# Editing a minibinder against radish heat stress transcription factor A-4a

The starting design was a 91-residue, four-helix minibinder set against heat stress transcription factor A-4a from Raphanus sativus.

Target sequence: MVHEYPKGLCSFYSDIYEVVDDPSLDSIISWSKSNKGFVIWNPQELIEKRIVSRFFCRELSQFISDVELFGFRRVKGSKHMKFTNANFVRGQPDLLKKMQSETSFARFKKRRRAARAKAQVEERLQRLQI

Starting binder: MSKIEKIIDEKVDEFVEKFNNLEDPLETLNEILQSEDLSEIDNLISFLKKLLKKLDKLEKENPEFAEDIKFVKKFVKVMLRRYEIYKALEQ

Predicted structure:
Amino acid sequence: MVHEYPKGLCSFYSDIYEVVDDPSLDSIISWSKSNKGFVIWNPQELIEKRIVSRFFCRELSQFISDVELFGFRRVKGSKHMKFTNANFVRGQPDLLKKMQSETSFARFKKRRRAARAKAQVEERLQRLQI
Amino acid sequence: MSKIEKIIDEKVDEFVEKFNNLEDPLETLNEILQSEDLSEIDNLISFLKKLLKKLDKLEKENPEFAEDIKFVKKFVKVMLRRYEIYKALEQ
Repeated sequence: MVHEYPKGLCSFYSDIYEVVDDPSLDSIISWSKSNKGFVIWNPQELIEKRIVSRFFCRELSQFISDVELFGFRRVKGSKHMKFTNANFVRGQPDLLKKMQSETSFARFKKRRRAARAKAQVEERLQRLQI
Repeated sequence: MSKIEKIIDEKVDEFVEKFNNLEDPLETLNEILQSEDLSEIDNLISFLKKLLKKLDKLEKENPEFAEDIKFVKKFVKVMLRRYEIYKALEQ
């Protein structure tokens, strides 16, 4: 099978959207009831249908790790593996760019806030040393 | 040093410069991976391997950003894994 190789990080988001939105896979993996996330109904079939290998993962645990790394949160207390993100919405694929940006931005926003707070403290200390 | 090796080294240096300027490293990574200068899969793999070594060094030299660098390294490792598997399947 010949595929165009993935370019950049954005291919993950379009690939997972395509898989979740594929009605032929709904018994295995589908949109959640809220349409703001997805559910894995049958993890064994993910391997058999080669969905895991489509994401270049050797095993299910690697795929789940990638899903979480790319910005999905696993829903606690769900009978099945359920993942959510506010920008992963059925019928709104244009939000995927926002999902990608917020994954990166949220992580580094903490660093930028710390740098800004440090600068403000240093400025106040210099004014007190007059 | 070959022309492509110089381009790869320049892309690693570009990443480091932008990281030091507090630009978003995942956006920088995504832009470099989509560069026409690195369109060949072997060049993308070589870039990611060199970047990963550089990030290891930056992590040690910059403990205040080590957690952020570890996060970026996870994405670099995912992309390296994807490209290496893709290349193996195209054999």

Every structure here was computed, and every verdict on binding came from prediction rather than measurement.

Helix 4 supplied most of the interface. Its Phe71, Phe75 and Val78 covered a hydrophobic patch including the target's Leu9, Leu69 and Phe70, while its Arg81 and Arg82 paired with target Asp66 and Asp15. Helices 2 and 3 lay along the target's N-terminal stretch, with helix 2 also reaching target Ser104 and Phe108. All edits below were made in the binder.

## Trial 1: glutamate 23 to aspartate, asparagine 30 to threonine

Loop residue Glu23 grazed target Arg111 and Arg112; Asn30, in helix 2, hydrogen-bonded to the backbone of target Leu9. Once both edits were in, predicted affinity was about unchanged, and neither was kept. Asp23 remained peripheral and Thr30 lost the hydrogen bond, suggesting that bond was dispensable.

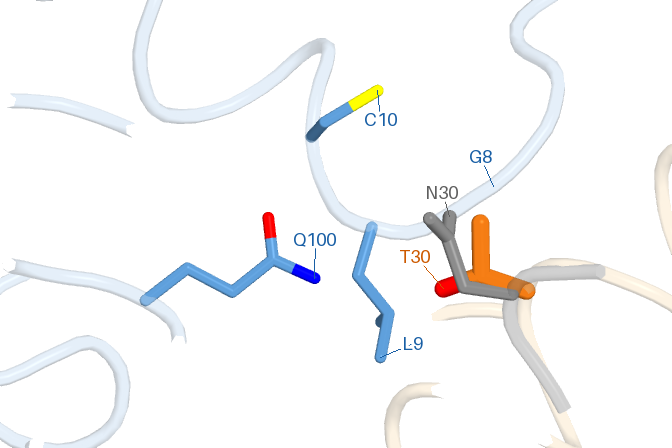
Asparagine 30 (gray, old) to threonine (orange, new), with target Gly8, Leu9, Cys10 and Gln100 (blue). Only one of the repeated predictions is pictured each time, with dashes for its possible hydrogen bonds; the description keeps to bonds found in a majority of the models.

## Trial 2: phenylalanine 75 to methionine, arginine 81 to lysine, isoleucine 85 to valine

On helix 4, Phe75 covered the hydrophobic patch, Arg81 bound target Asp66 and the backbone of Phe55 and Phe56, and Ile85 met target Phe56 and Arg58. Under these edits, the modelled interface became far weaker, and they were dropped. Met75 lost target Leu9, Val85 lost target Arg58, and Lys81 kept only the salt bridge. Lysine probably could not replace arginine's spread of hydrogen bonds, though no edit was isolated.

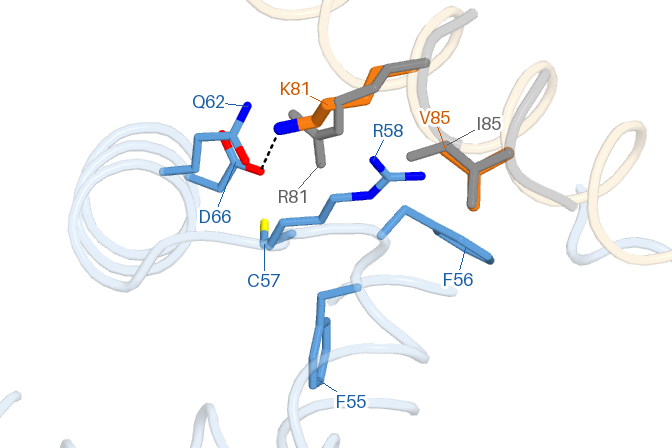
Arginine 81 to lysine and isoleucine 85 to valine, with target Phe55, Phe56, Arg58 and Asp66.

## Trial 3: asparagine 20 to leucine, methionine 79 to alanine

Asn20, in helix 1, had no lasting contact; Met79, in helix 4, pressed against target Gly8 and Leu9. In this binder, the pair boosted predicted binding, giving a new current lead. Leu20 stayed uninvolved and Ala79 only brushed target Leu9, but binder Val78 now reached that leucine and Arg82 hydrogen-bonded to target Ser11. The smaller side chain may have let its neighbours settle closer.

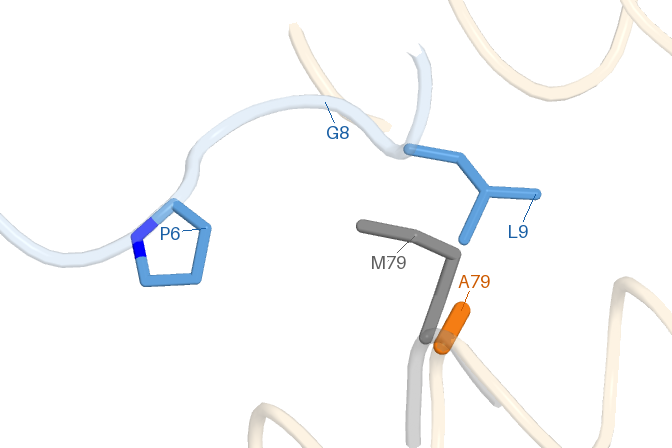
Methionine 79 to alanine, with target Pro6, Gly8 and Leu9.

## Trial 4: isoleucine 41 to valine, phenylalanine 65 to glutamate, leucine 89 to arginine

Ile41, in helix 3, touched target Tyr5. On helix 4, Phe65 leaned on target Arg111, and Leu89 lacked a partner. With the edits in place, expected affinity was higher, and all three were carried forward. Val41 kept its contact and Glu65 loosened, while Arg89 lay against target Ser53 and Phe56, hydrogen-bonding to the serine's backbone. This extension of the interface plausibly contributed.

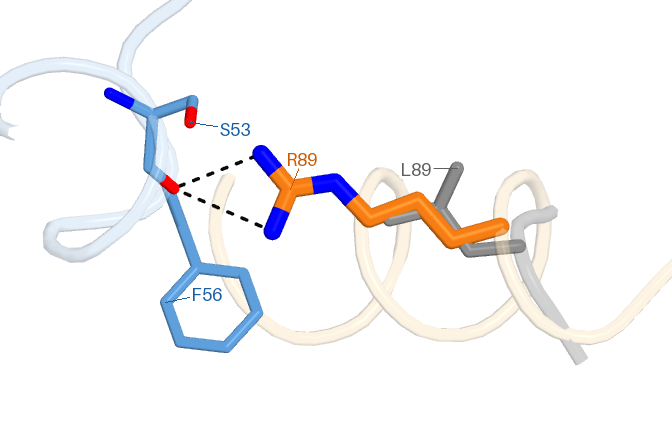
Leucine 89 to arginine, with target Ser53 and Phe56.

## Trial 5: valine 72 to isoleucine, isoleucine 85 to tryptophan

In helix 4, Val72 contacted target Phe108, and Ile85 contacted target Phe56 and Arg58. Under these edits, the predicted interface weakened, so the current lead stood. Ile72 lost its contact. Trp85 touched more of the target, but binder Arg89 lost its hydrogen bond, perhaps through crowding.

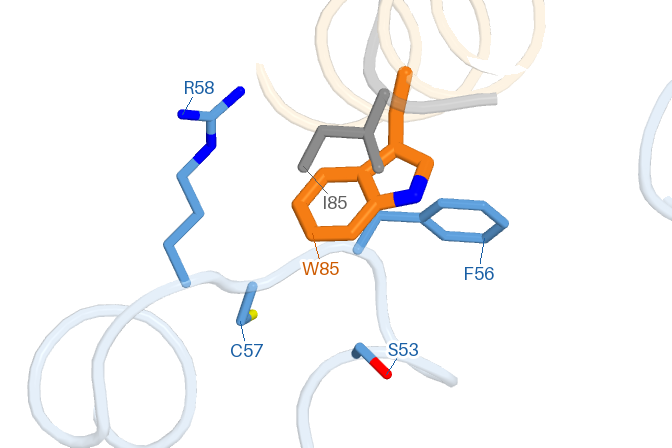
Isoleucine 85 to tryptophan, with target Ser53, Phe56, Cys57 and Arg58.

## Trial 6: leucine 44 to alanine, arginine 89 to glutamate

Leu44, in helix 3, rested on target Tyr5; Arg89 held target Ser53 and Phe56. The edits hardly altered computed binding and were not kept. Ala44 largely withdrew, while Glu89 hydrogen-bonded to target His3 and binder Leu38's backbone to target Tyr5, possibly offsetting the losses.

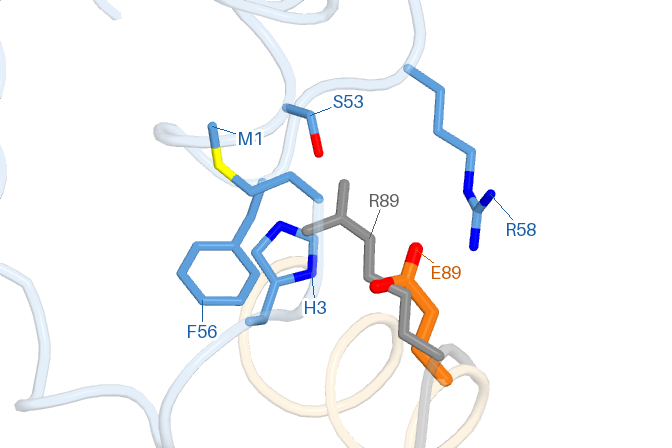
Arginine 89 to glutamate, with target His3, Ser53 and Phe56.

## Trial 7: phenylalanine 19 to methionine, leucine 22 to serine, aspartate 68 to arginine

Phe19 (helix 1) and Asp68 (helix 4) touched target Phe108, Asp68 also paired with target Arg111, and loop residue Leu22 met target Arg112. Once these were replaced, predicted affinity was much the same, and the current lead remained. Met19 and Ser22 made little contact, and Arg68 lay against target Phe108 and Arg111. The salt bridge appeared inessential.

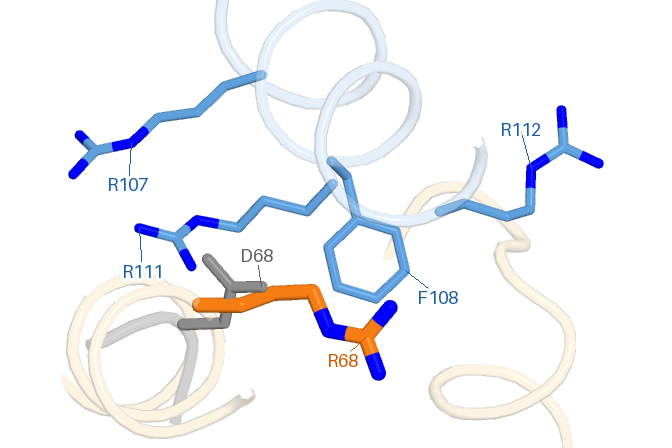
Aspartate 68 to arginine, with target Arg107, Phe108, Arg111 and Arg112.

## Trial 8: leucine 22 to serine, aspartate 68 to glutamate

Leu22 touched target Arg112, and Asp68 paired with target Arg111. Under these edits, the modelled interface became neither stronger nor weaker, and both were set aside. Ser22 disengaged, while the longer Glu68 bridged to target Arg112, apparently an even exchange.

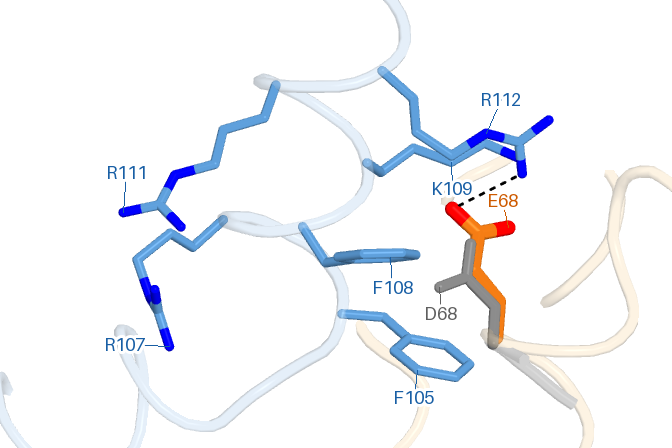
Aspartate 68 to glutamate, with target Phe108, Arg111 and Arg112.

## Trial 9: phenylalanine 19 to methionine, asparagine 21 to glutamate, leucine 22 to serine

Around the end of helix 1, Phe19 and Leu22 met target Phe108 and Arg112; Asn21 was free. The edits left predicted binding essentially unaltered and were not retained. Met19 and Ser22 kept those partners, and Glu21 skimmed target Arg112 and Arg116, suggesting a tolerant edge.

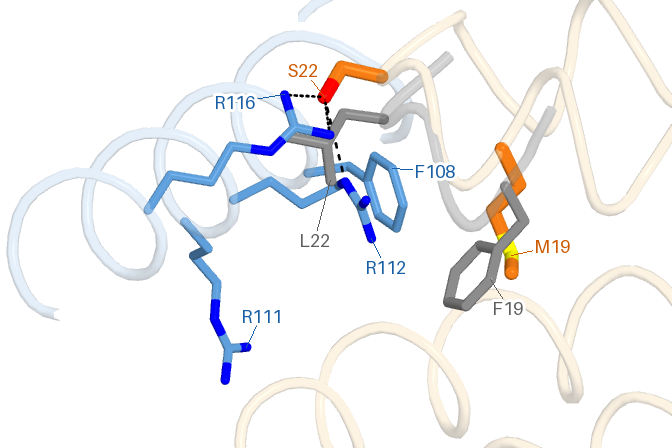
Leucine 22 to serine and phenylalanine 19 to methionine, with target Phe108 and Arg112.

## Trial 10: asparagine 30 to isoleucine, glutamate 65 to tryptophan

Asn30 hydrogen-bonded to the backbone of target Leu9 and Cys10; Glu65 grazed target Arg111. With both edits in, expected affinity stayed level, and the current lead stood. Ile30 and Trp65 packed against those same residues, so nonpolar contact may have compensated for the lost bonds.

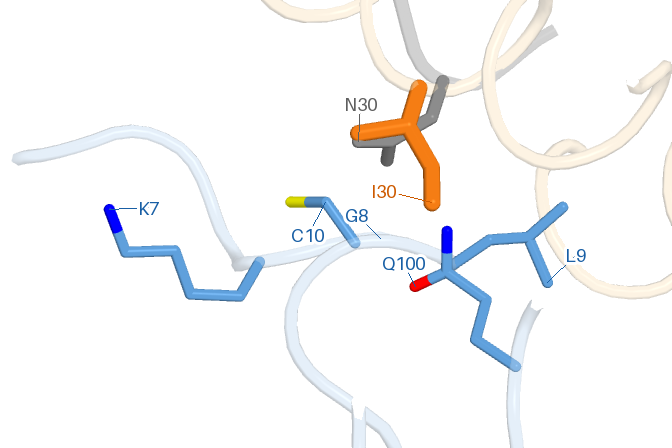
Asparagine 30 to isoleucine, with target Gly8, Leu9 and Cys10.

## Trial 11: phenylalanine 75 to methionine, valine 78 to arginine

Both old residues contacted target Leu9 and Phe70. Under these edits, the computed interface became much weaker, and they were discarded. Arg78 gained a salt bridge to target Asp66 and a hydrogen bond to the Leu9 backbone, but Met75 again lost that leucine. Losing the aromatic ring was a likely cause, though burying a charge may also have hurt.

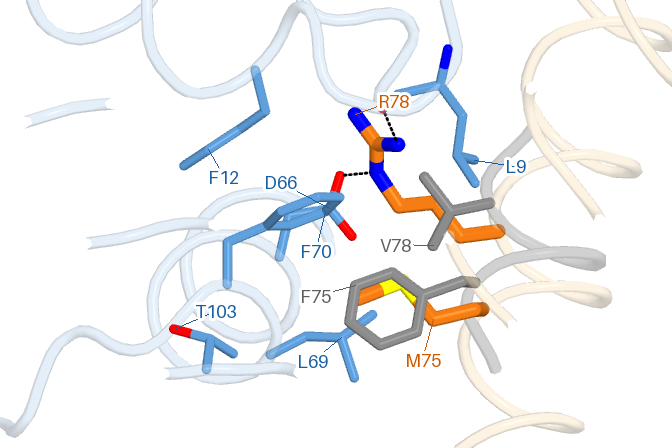
Valine 78 to arginine and phenylalanine 75 to methionine, with target Leu9, Asp66, Leu69 and Phe70.

## Trial 12: proline 25 to lysine, leucine 33 to arginine

In helix 2, Pro25 sat on target Phe108 and Leu33 on target Gly8. The pair reduced predicted binding and was dropped. Lys25 found no stable partner, Arg33 only brushed target Val2, and the binder shifted. Long, charged side chains probably suited these nonpolar contacts poorly.

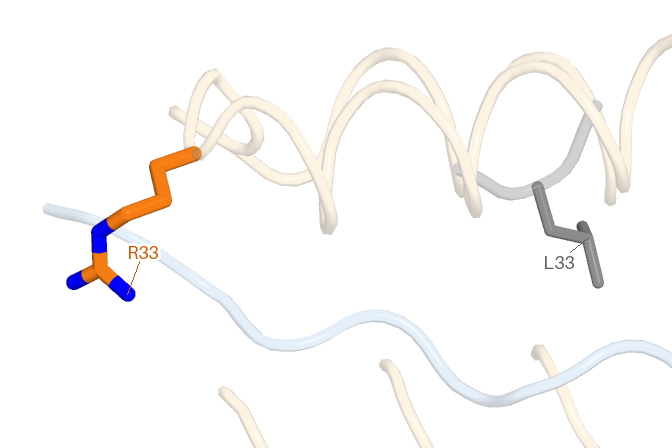
Leucine 33 to arginine, with the old binder overlaid on the new pose and no target residue near enough to draw.

## Trial 13: glutamate 27 to histidine, alanine 79 to valine

Glu27, in helix 2, lightly touched target Gln100, as Ala79 did target Leu9. Once both were replaced, predicted affinity was lower, and the current lead remained. His27 lost contact, Val79 added none, and binder Asn30 let go of target Cys10. Extra bulk at position 79 may have hindered close approach.

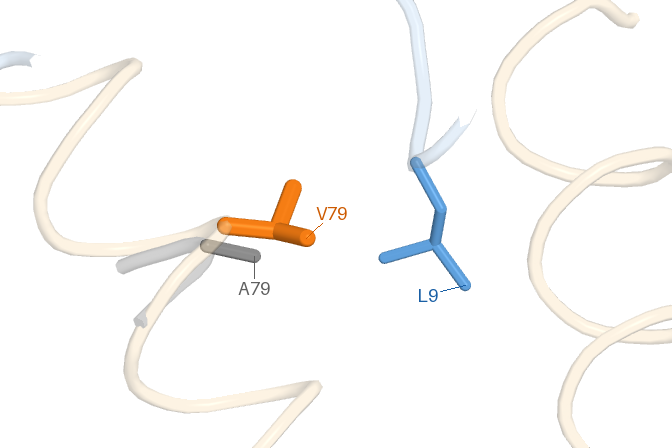
Alanine 79 to valine, with target Leu9.

## Trial 14: leucine 26 to valine, glutamate 40 to methionine

Leu26, in helix 2, contacted target Leu9, Cys10, Gln100 and Ser104; loop residue Glu40 skimmed target Tyr5. Under these edits, modelled interface strength hardly moved, and neither was kept. Val26 retained only the serine, and Met40 stayed marginal. New contacts between the binder's loop and target Phe105 perhaps compensated.

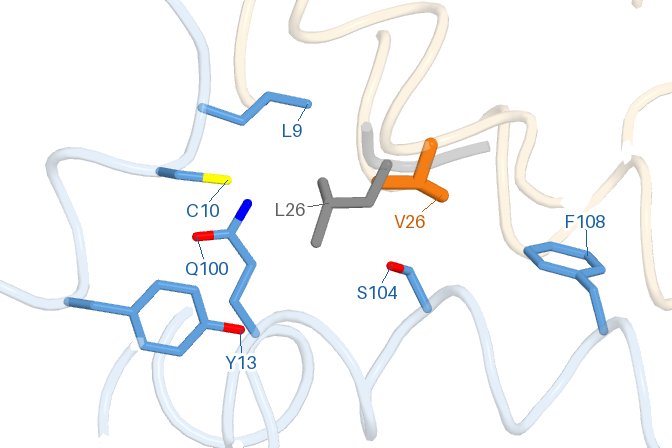
Leucine 26 to valine, with target Leu9, Cys10, Gln100 and Ser104.

## Trial 15: asparagine 21 to lysine, leucine 22 to serine, aspartate 68 to glutamate

Asn21 was free, Leu22 met target Arg112, and Asp68 bridged to target Arg111. The edits did not appreciably alter predicted binding, so the current lead stood. Each replacement largely repeated its predecessor's role, which likely explained the result.

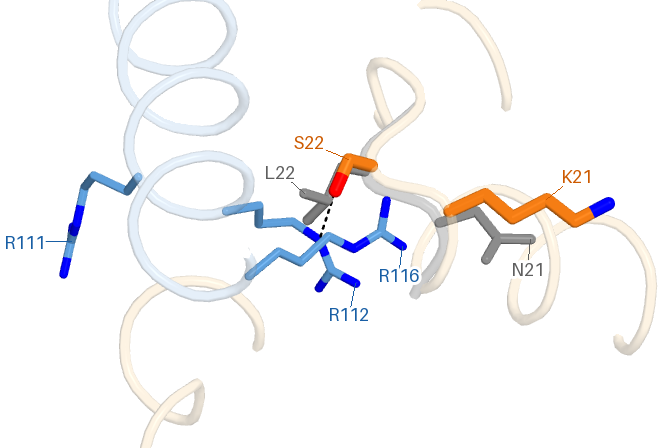
Leucine 22 to serine and asparagine 21 to lysine, with target Arg111, Arg112 and Arg116.

## Trial 16: aspartate 13 to asparagine, asparagine 43 to aspartate, aspartate 68 to arginine

Asp13 (helix 1) and Asn43 (helix 3) lay outside the interface; Asp68 engaged target Phe108 and Arg111. Once these edits were in, predicted affinity was higher, and all were kept. Asn13 and Asp43 stayed uninvolved, while Arg68 lay along target Arg107, Phe108 and Arg111 despite the like charges. Binder Leu26 and Glu27 gained hydrogen bonds to target Ser104 and Gln100. Since Arg68 also appeared in the neutral trial 7, the contacts did not clearly explain the gain.

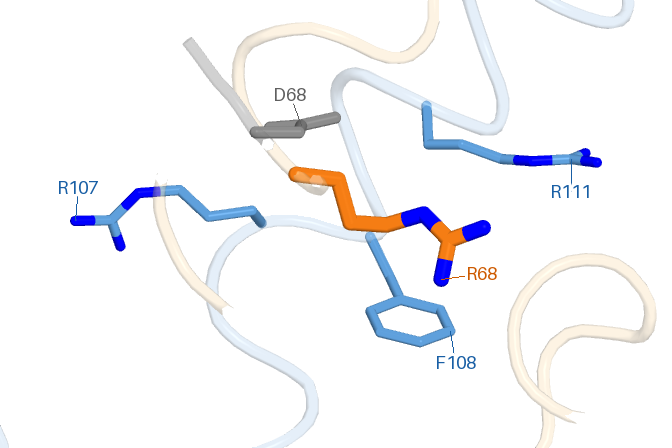
Aspartate 68 to arginine, with target Arg107, Phe108 and Arg111.

## The final design and what the target wants

The best design combined the edits of trials 3, 4 and 16, and its predicted binding was far better than the start's, with a confidently modelled interface.

Final binder: MSKIEKIIDEKVNEFVEKFLNLEDPLETLNEILQSEDLSEVDDLISFLKKLLKKLDKLEKENPEEAERIKFVKKFVKVALRRYEIYKAREQ

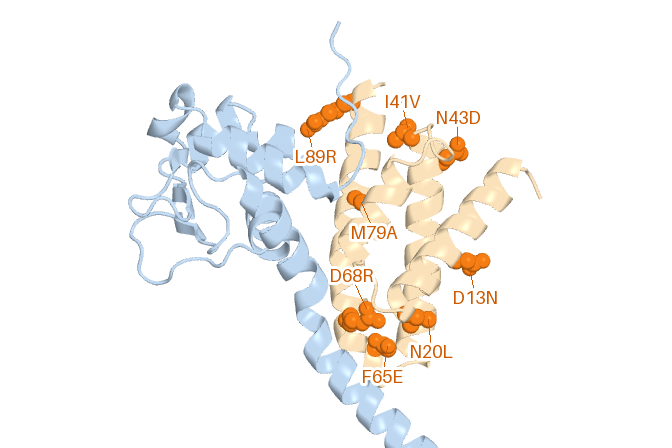
The final complex, with the target pale blue, the binder pale orange and side chains changed from the start as orange spheres.

The predictions favored a hydrophobic centre on helix 4, with Phe71, Phe75 and Val78 over the target's Leu9, Leu69 and Phe70, and a small residue at binder position 79. Further along, they favored Arg81 against target Asp66 and the Phe56 backbone, and a medium-sized Ile85 against target Phe56 and Arg58. Binder Arg82, Tyr83 and Tyr86 held the target's N-terminal stretch but were never varied. On helix 2, nonpolar Pro25 and Leu33 were preferred.

Binder positions 22, 30, 65, 68 and 89 accepted varied chemistry. The changes to avoid, each tested only in combination, were losing the ring at 75, adding positive charge at 25, 33 or 78, shortening 81 and 85, and adding bulk at 72, 79 or 85.